# A helical minibinder on the surface of ArsD

The binder covers a patch of helices and loops on ArsD, the arsenite efflux transporter metallochaperone from Acetobacterium. The patch combines exposed hydrophobic side chains with polar residues and accessible backbone. All structures and outcomes here are computed rather than measured, with binding judged from how the interface scores in a predicted complex.

Target sequence: MNKVEIYDPAMCCSSGVCGPGVDPELLRVAAMINVLEGEGKKILRHGLSEEPMAFVTSKIVNDLIVNEGVEVLPVTVVDGEVKKKKAYPSNTELAKWSGMTEEEIVKLTVKAQIATVIGK

Starting binder, 80 residues: SKENFILLLRFIRRLIPRRFGDSERGREALSLIDSAERAAEAGDDEGVVANLRELASVLDNDDRRIRALIKRLAARLASR

A model of the two together, with the target as the first chain:
Amino acid sequence: MNKVEIYDPAMCCSSGVCGPGVDPELLRVAAMINVLEGEGKKILRHGLSEEPMAFVTSKIVNDLIVNEGVEVLPVTVVDGEVKKKKAYPSNTELAKWSGMTEEEIVKLTVKAQIATVIGK
Amino acid sequence: SKENFILLLRFIRRLIPRRFGDSERGREALSLIDSAERAAEAGDDEGVVANLRELASVLDNDDRRIRALIKRLAARLASR
Repeated sequence: MNKVEIYDPAMCCSSGVCGPGVDPELLRVAAMINVLEGEGKKILRHGLSEEPMAFVTSKIVNDLIVNEGVEVLPVTVVDGEVKKKKAYPSNTELAKWSGMTEEEIVKLTVKAQIATVIGK
Repeated sequence: SKENFILLLRFIRRLIPRRFGDSERGREALSLIDSAERAAEAGDDEGVVANLRELASVLDNDDRRIRALIKRLAARLASR
């Protein structure tokens, strides 16, 4: 089982492009998720503004936010276990937790880094 | 649904005591969320929106993520 879920803070959009500003970290994450989707791996995204009930009904995420505050977001949960807090996972972490082999991780992280740099 | 809305308000209430339990602003925030919960239980959607908007106005820059969440939730309810 390789269920990867990212719980995003309340924000304008998850793509990293929001009005005149660009959030490079959100752009990087979106690019890597897109690359992994091309490999048939789905990473679930839950936004606090878009899906508040996902946060309310997840005991692990609910308790984490109550105990540490909303500033703990973003949080990544893999197979029901918290793997990352206060930061988005690296491209290597996203590939690894999606079940890619070591060779695939190297190939896919390079592909995503190129895509982020050239905007394609 | 009414039940999901009450659960969400209770979630918000747990956040407020954690951060503001010993301040006048925190106690005012608790009173406003309690009033929103009572309004939700009574099916008074306008009352919920009013209390959430006032709650957002008593929060400051130190609580900007919670304030933004509350503003968005109030807007979503008002549009229903």

At the outset, the binder's first helix lies across target Pro52, Met53, Val56, Asn62, Ile65 and Val66. Its fifth helix reaches target Pro9, Leu48, Ser49 and Val70. Each trial is made from the best design so far, called the reference, and compared with it.

## The fifth helix and its surroundings

Trial 1 makes R67S in the fifth helix, and the variant is a poorer predicted binder. Binder Arg67 has no steady contact with ArsD, yet with serine the complex cannot be modelled with confidence. The contacts do not explain this, though serine's lower helix propensity may play a part.

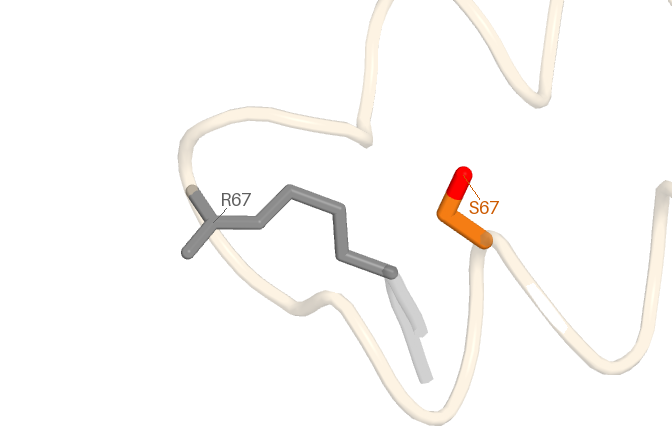
R67S, with no target residue near enough to draw; in the close-ups, old side chains are gray, new ones orange and target residues blue. Dashes in these pictures mark polar contacts in a single prediction; a bond that most other predictions lack is treated as absent in the text.

Trial 2 pairs R19E in the second helix with L69Q in the fifth, leaving predicted binding about the same. Binder Leu69 rests against target Leu48, which the polar glutamine only grazes. Binder Glu19 brings a like charge near target Glu71, where the arginine had no steady contact, and binder Arg65 loses touch with target Pro9. These changes look unfavorable, but the pair is tolerated. The reference stands.

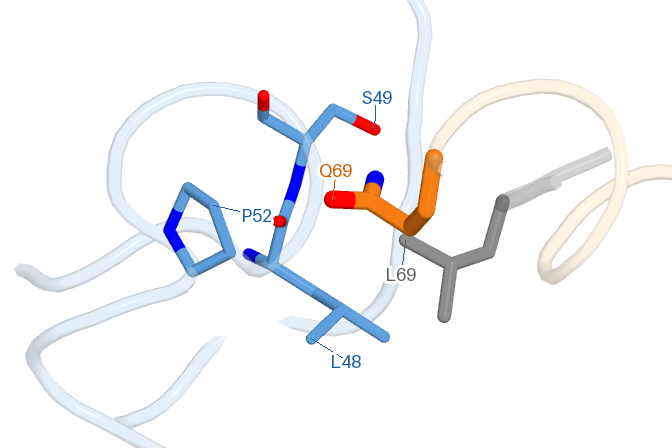
L69Q beside target Leu48, Ser49 and Pro52.

In trial 3, R76K near the end of the fifth helix has essentially no predicted effect. Lysine keeps the positive charge and, like arginine, donates a hydrogen bond to the backbone of target Ser49, so it plausibly does the same job. Elsewhere, the salt bridge from binder Arg14 to target Asp63 disappears. The mutation is not kept.

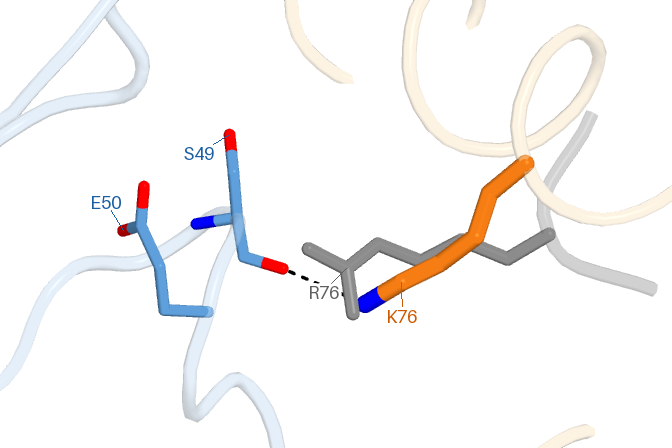
R76K near target Ser49 and Glu50.

Trial 4 combines R76K with R25I in the third helix, and predicted binding is again about level with the reference. Binder position 25 has no steady target contact with either side chain. This time binder Lys76 also lacks the hydrogen bond to target Ser49, suggesting that the bond contributes little in this setting. Neither mutation is retained.

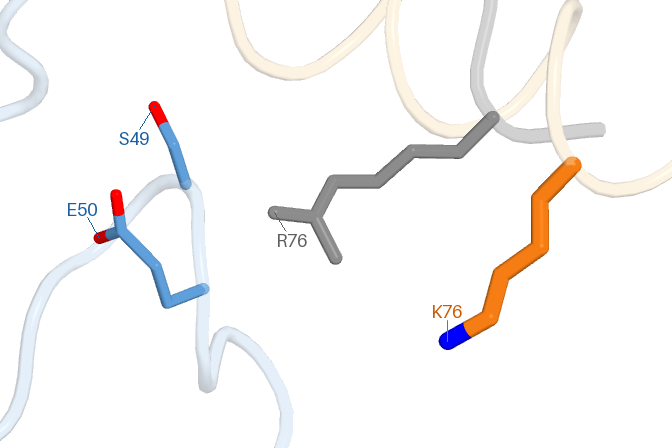
R76K, made together with R25I, near target Ser49 and Glu50.

Trial 5 introduces I66V and L73Y, both in the fifth helix, and is predicted to weaken binding. In the reference, binder Ile66 meets target Val70, while binder Leu73 has no steady partner on ArsD. The variant's placement is uncertain. A shorter valine might loosen the hydrophobic contact, or a bulky tyrosine might fit badly, but the two effects cannot be separated.

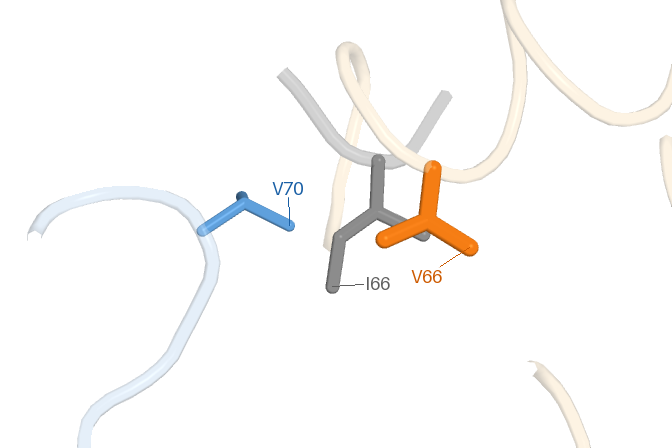
I66V next to target Val70.

## The first helix and the binder's ends

Trial 6, R14Y in the first helix, is predicted to impair binding. Binder Arg14 hydrogen-bonds to target Asn62, forms a salt bridge with Asp63 and leans against Val66. With tyrosine, no reliable binding position emerges. A rigid, neutral ring may be ill suited to a spot where a flexible cation can reach both polar and nonpolar neighbors.

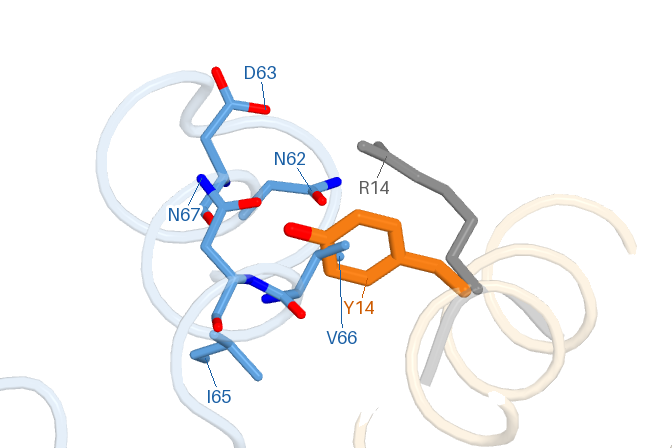
R14Y laid onto the reference pose, with target Asn62, Asp63, Ile65, Val66 and Asn67.

For trial 7, L77V near the binder's C-terminus, the predicted effect is positive. Neither leucine nor the smaller valine touches the target steadily, so the contacts offer no explanation. An indirect effect on how the fifth helix sits is possible. This variant becomes the reference.

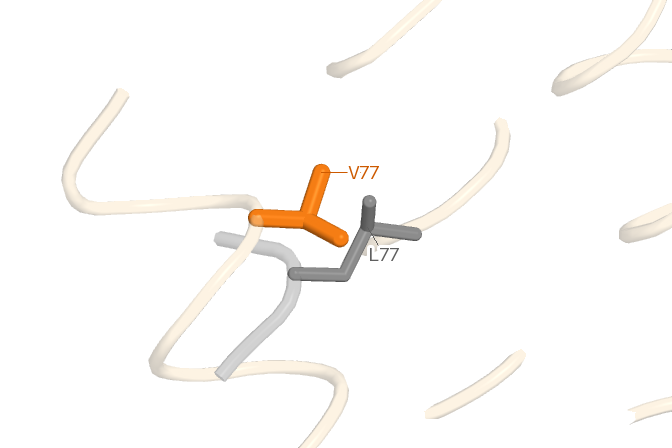
L77V, with no target residue within drawing distance.

Trial 8 places L73Q one helical turn earlier and yields a far poorer predicted binder. Binder Leu73 has no steady target contact to lose, yet the glutamine variant cannot be positioned confidently on ArsD. Any cause in this background is hidden from the contacts, and the mutation is set aside.

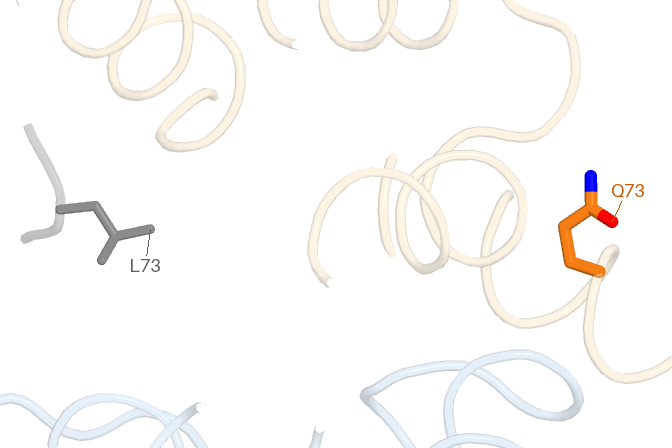
L73Q laid onto the reference pose, with no target residue close enough to show.

Trial 9 makes N4D near the start of the first helix, with little change in predicted binding. Both asparagine and aspartate lie against target Met53. Their similar shapes probably preserve this contact, and the added charge appears to be tolerated. The reference keeps Asn4.

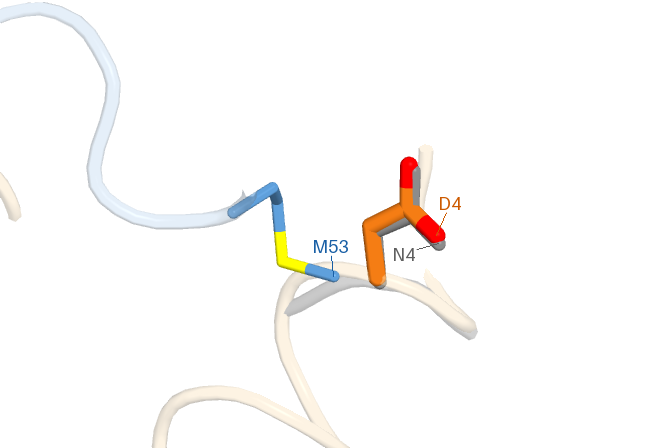
N4D against target Met53.

## Around target residues 10–12 and 66–69

Trial 10, A68I in the fifth helix, is predicted to strengthen binding. Binder Ala68 makes no steady contact, whereas isoleucine reaches Ala10 and Met11 in a target loop. Covering these nonpolar side chains is a likely source of the gain. It comes even though binder Arg14 loses its hydrogen bond to target Asn62 and its salt bridge to Asp63, so those polar links appear dispensable. The reference now carries L77V and A68I.

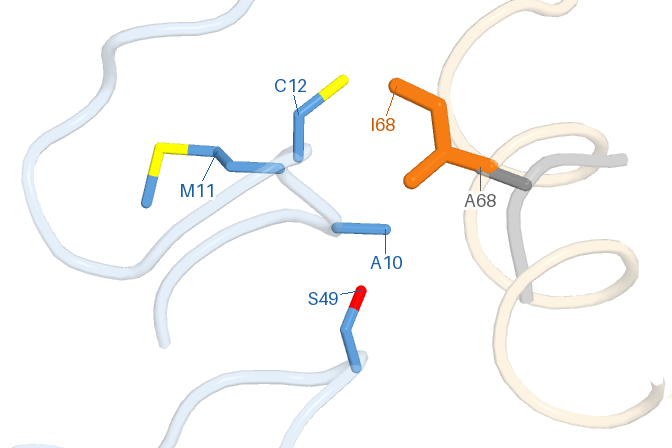
A68I beside target Ala10, Met11, Cys12 and Ser49.

With R18I in the second helix, the variant of trial 11 is expected to be a weaker binder. In the current reference, binder Arg18 lies along target Asn67 and Glu68 and hydrogen-bonds to the backbone of both. Isoleucine touches target Val66 instead. Its side chain cannot donate hydrogen bonds, and the new hydrophobic contact apparently fails to compensate.

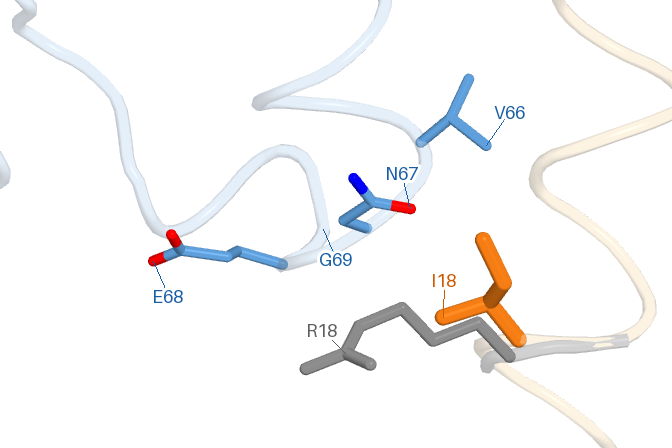
R18I near target Val66, Asn67, Glu68 and Gly69.

Trial 12 tries R18F at the same position, and the predicted effect is negative. The ring reaches target Glu68 and Gly69 but cannot reproduce arginine's bonds to the backbone. Both replacements suggest that this end of the target helix suits a long, positively charged donor better than a nonpolar group. Binder Arg18 stays.

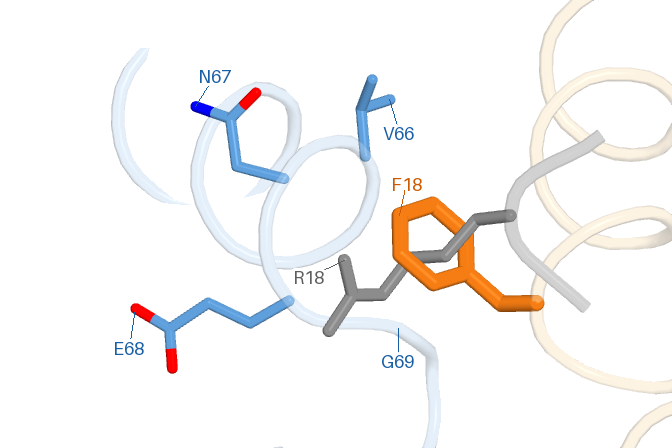
R18F near target Val66, Asn67, Glu68 and Gly69.

## The hydrophobic patch and the Leu48–Glu50 loop

Trial 13 joins L15I in the first helix with L73Q in the fifth, and the pair is predicted to improve binding. Binder Ile15 keeps leucine's contacts with target Ile65 and Val66. Binder Gln73 hydrogen-bonds to the backbone of target Ser49, where leucine had no steady contact. Nearby, binder Arg76 gains contact with target Glu50, including a hydrogen bond to its backbone.

L73Q alone was strongly unfavorable in trial 8, before A68I or L15I was present. Its effect may therefore depend on how the rest of the binder is seated, or L15I may outweigh a remaining cost. Neither mutation can take the credit alone, and both enter the reference.

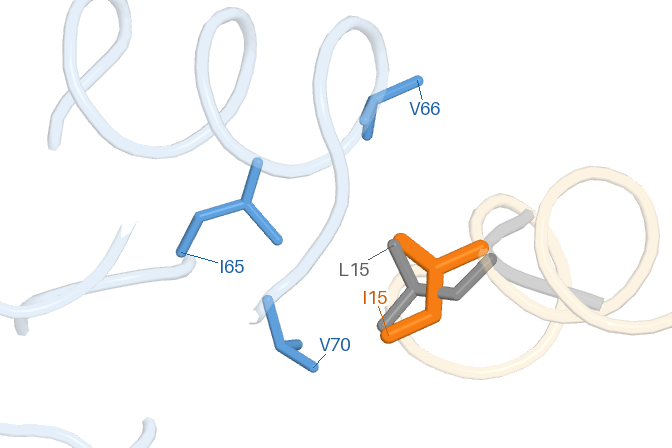
L15I against target Ile65, Val66 and Val70.

Trial 14, L69S in the fifth helix, is predicted to weaken binding sharply. Binder Leu69 sits against target Leu48, and with serine the model no longer settles convincingly on a complex. Polarity alone seems an insufficient explanation, since glutamine was tolerated here in trial 2, albeit with another mutation and an earlier reference. Serine is much shorter than either and less favorable in a helix, so lost bulk or helix stability may matter more.

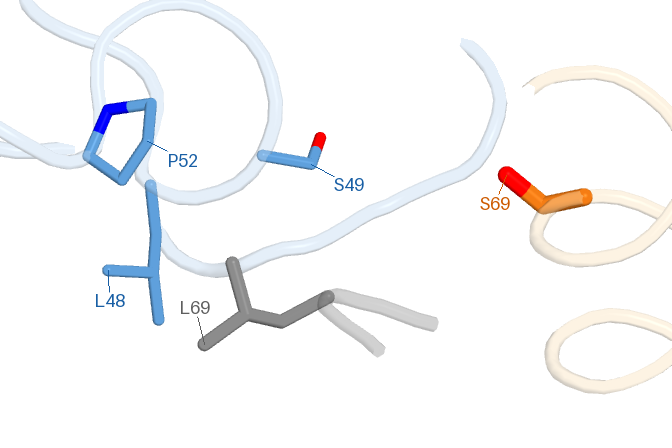
L69S laid onto the reference pose, with target Leu48, Ser49 and Pro52.

In trial 15, F11L in the first helix gives a much poorer predicted binder. The ring of binder Phe11 nestles among target Val56, Asn62 and Ile65, whereas the leucine variant has no dependable placement. Leucine is also hydrophobic, but it is smaller and lacks a flat face, so it probably fills this site less well.

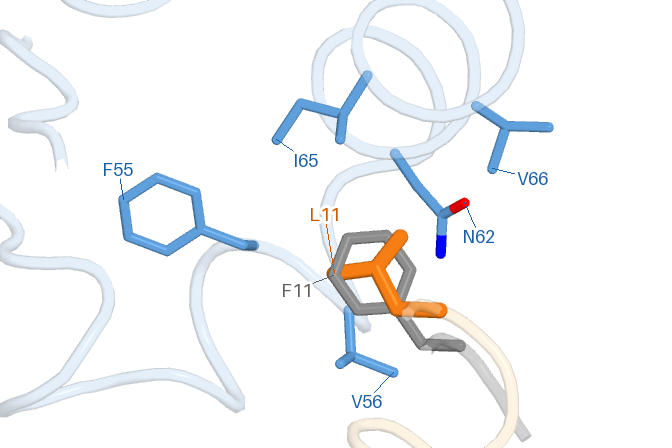
F11L laid onto the reference pose, with target Phe55, Val56, Asn62, Ile65 and Val66.

The F11Y variant of trial 16 is expected to be a far weaker binder. Tyrosine preserves the ring that meets target Val56, Asn62 and Ile65 in the reference, yet the predicted complex becomes uncertain. Its hydroxyl may crowd the site or be buried without a partner. Together with leucine, this points to a close requirement for both shape and nonpolar character, and binder Phe11 remains.

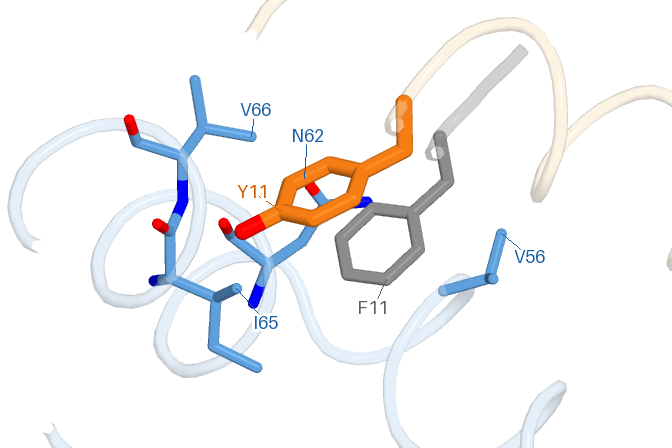
F11Y laid onto the reference pose, with target Val56, Asn62, Ile65 and Val66.

Trial 17 returns to R76K in the fifth helix and produces a better predicted binder. Binder Arg76 touches target Glu50 and bonds to the backbone of both Ser49 and Glu50, while lysine retains only the bond to Glu50. Binder Arg18 also loses its bond to target Asn67 and its packing with Glu68, and binder Arg19 loses a salt bridge to target Glu71.

These losses do not explain the gain. Since R76K made little difference in trials 3 and 4, its benefit seems to depend on the mutations acquired since then. It is carried forward.

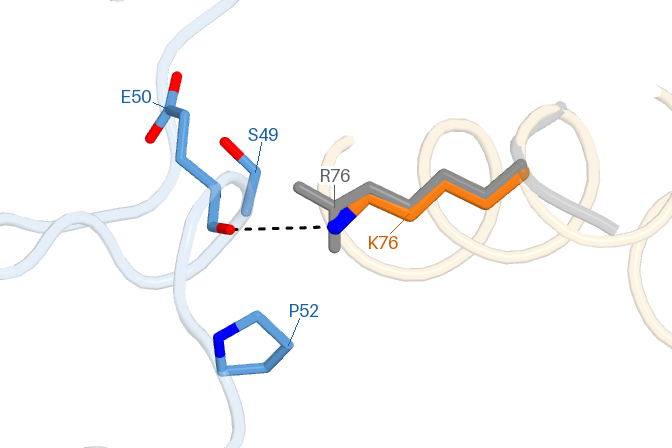
R76K beside target Ser49, Glu50 and Pro52.

## The whole interface

The best design overall is that of trial 17, carrying L15I, A68I, L73Q, R76K and L77V. It is a far better predicted binder than the starting design, and its interface is modelled with confidence.

Final binder: SKENFILLLRFIRRIIPRRFGDSERGREALSLIDSAERAAEAGDDEGVVANLRELASVLDNDDRRIRILIKRQAAKVASR

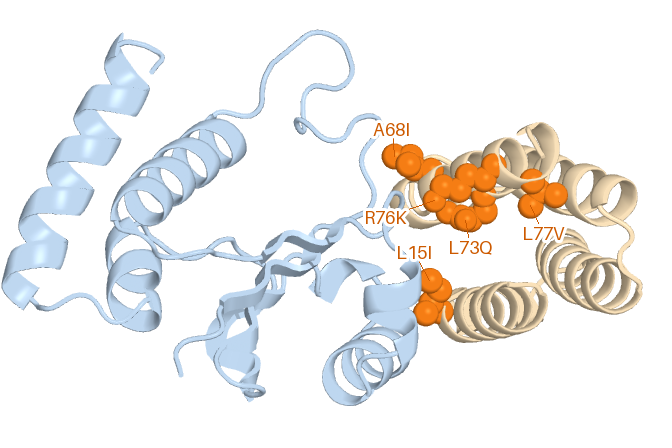
The final complex, with the target pale blue, the binder pale orange and side chains that differ from the start as orange spheres.

The predictions favor hydrophobic coverage from both contacting helices. On the first, binder Phe11 fits against target Val56, Asn62 and Ile65, with binder Ile15 covering target Ile65, Val66 and Val70. On the fifth, binder Ile68 reaches target Ala10 and Met11, binder Leu69 meets target Leu48, and binder Ile66 meets target Val70.

Around these contacts, the favored design has long, polar side chains. Binder Gln73 and Lys76 donate hydrogen bonds to the backbone of target Ser49 and Glu50, respectively, although their value depends on the surrounding sequence. Binder Arg65 and Arg72 form salt bridges with target Glu71 and Glu50, respectively, but neither is tested by mutation.

The predictions argue against leucine or tyrosine at binder position 11, serine at 67 or 69, tyrosine at 14, and isoleucine or phenylalanine at 18, even though Arg18 has no steady contact in the final model. They also favor valine over leucine at binder position 77, away from the target. Above all, they favor a closely fitted phenylalanine and broad nonpolar contact, with each polar substitution judged in the design that will carry it.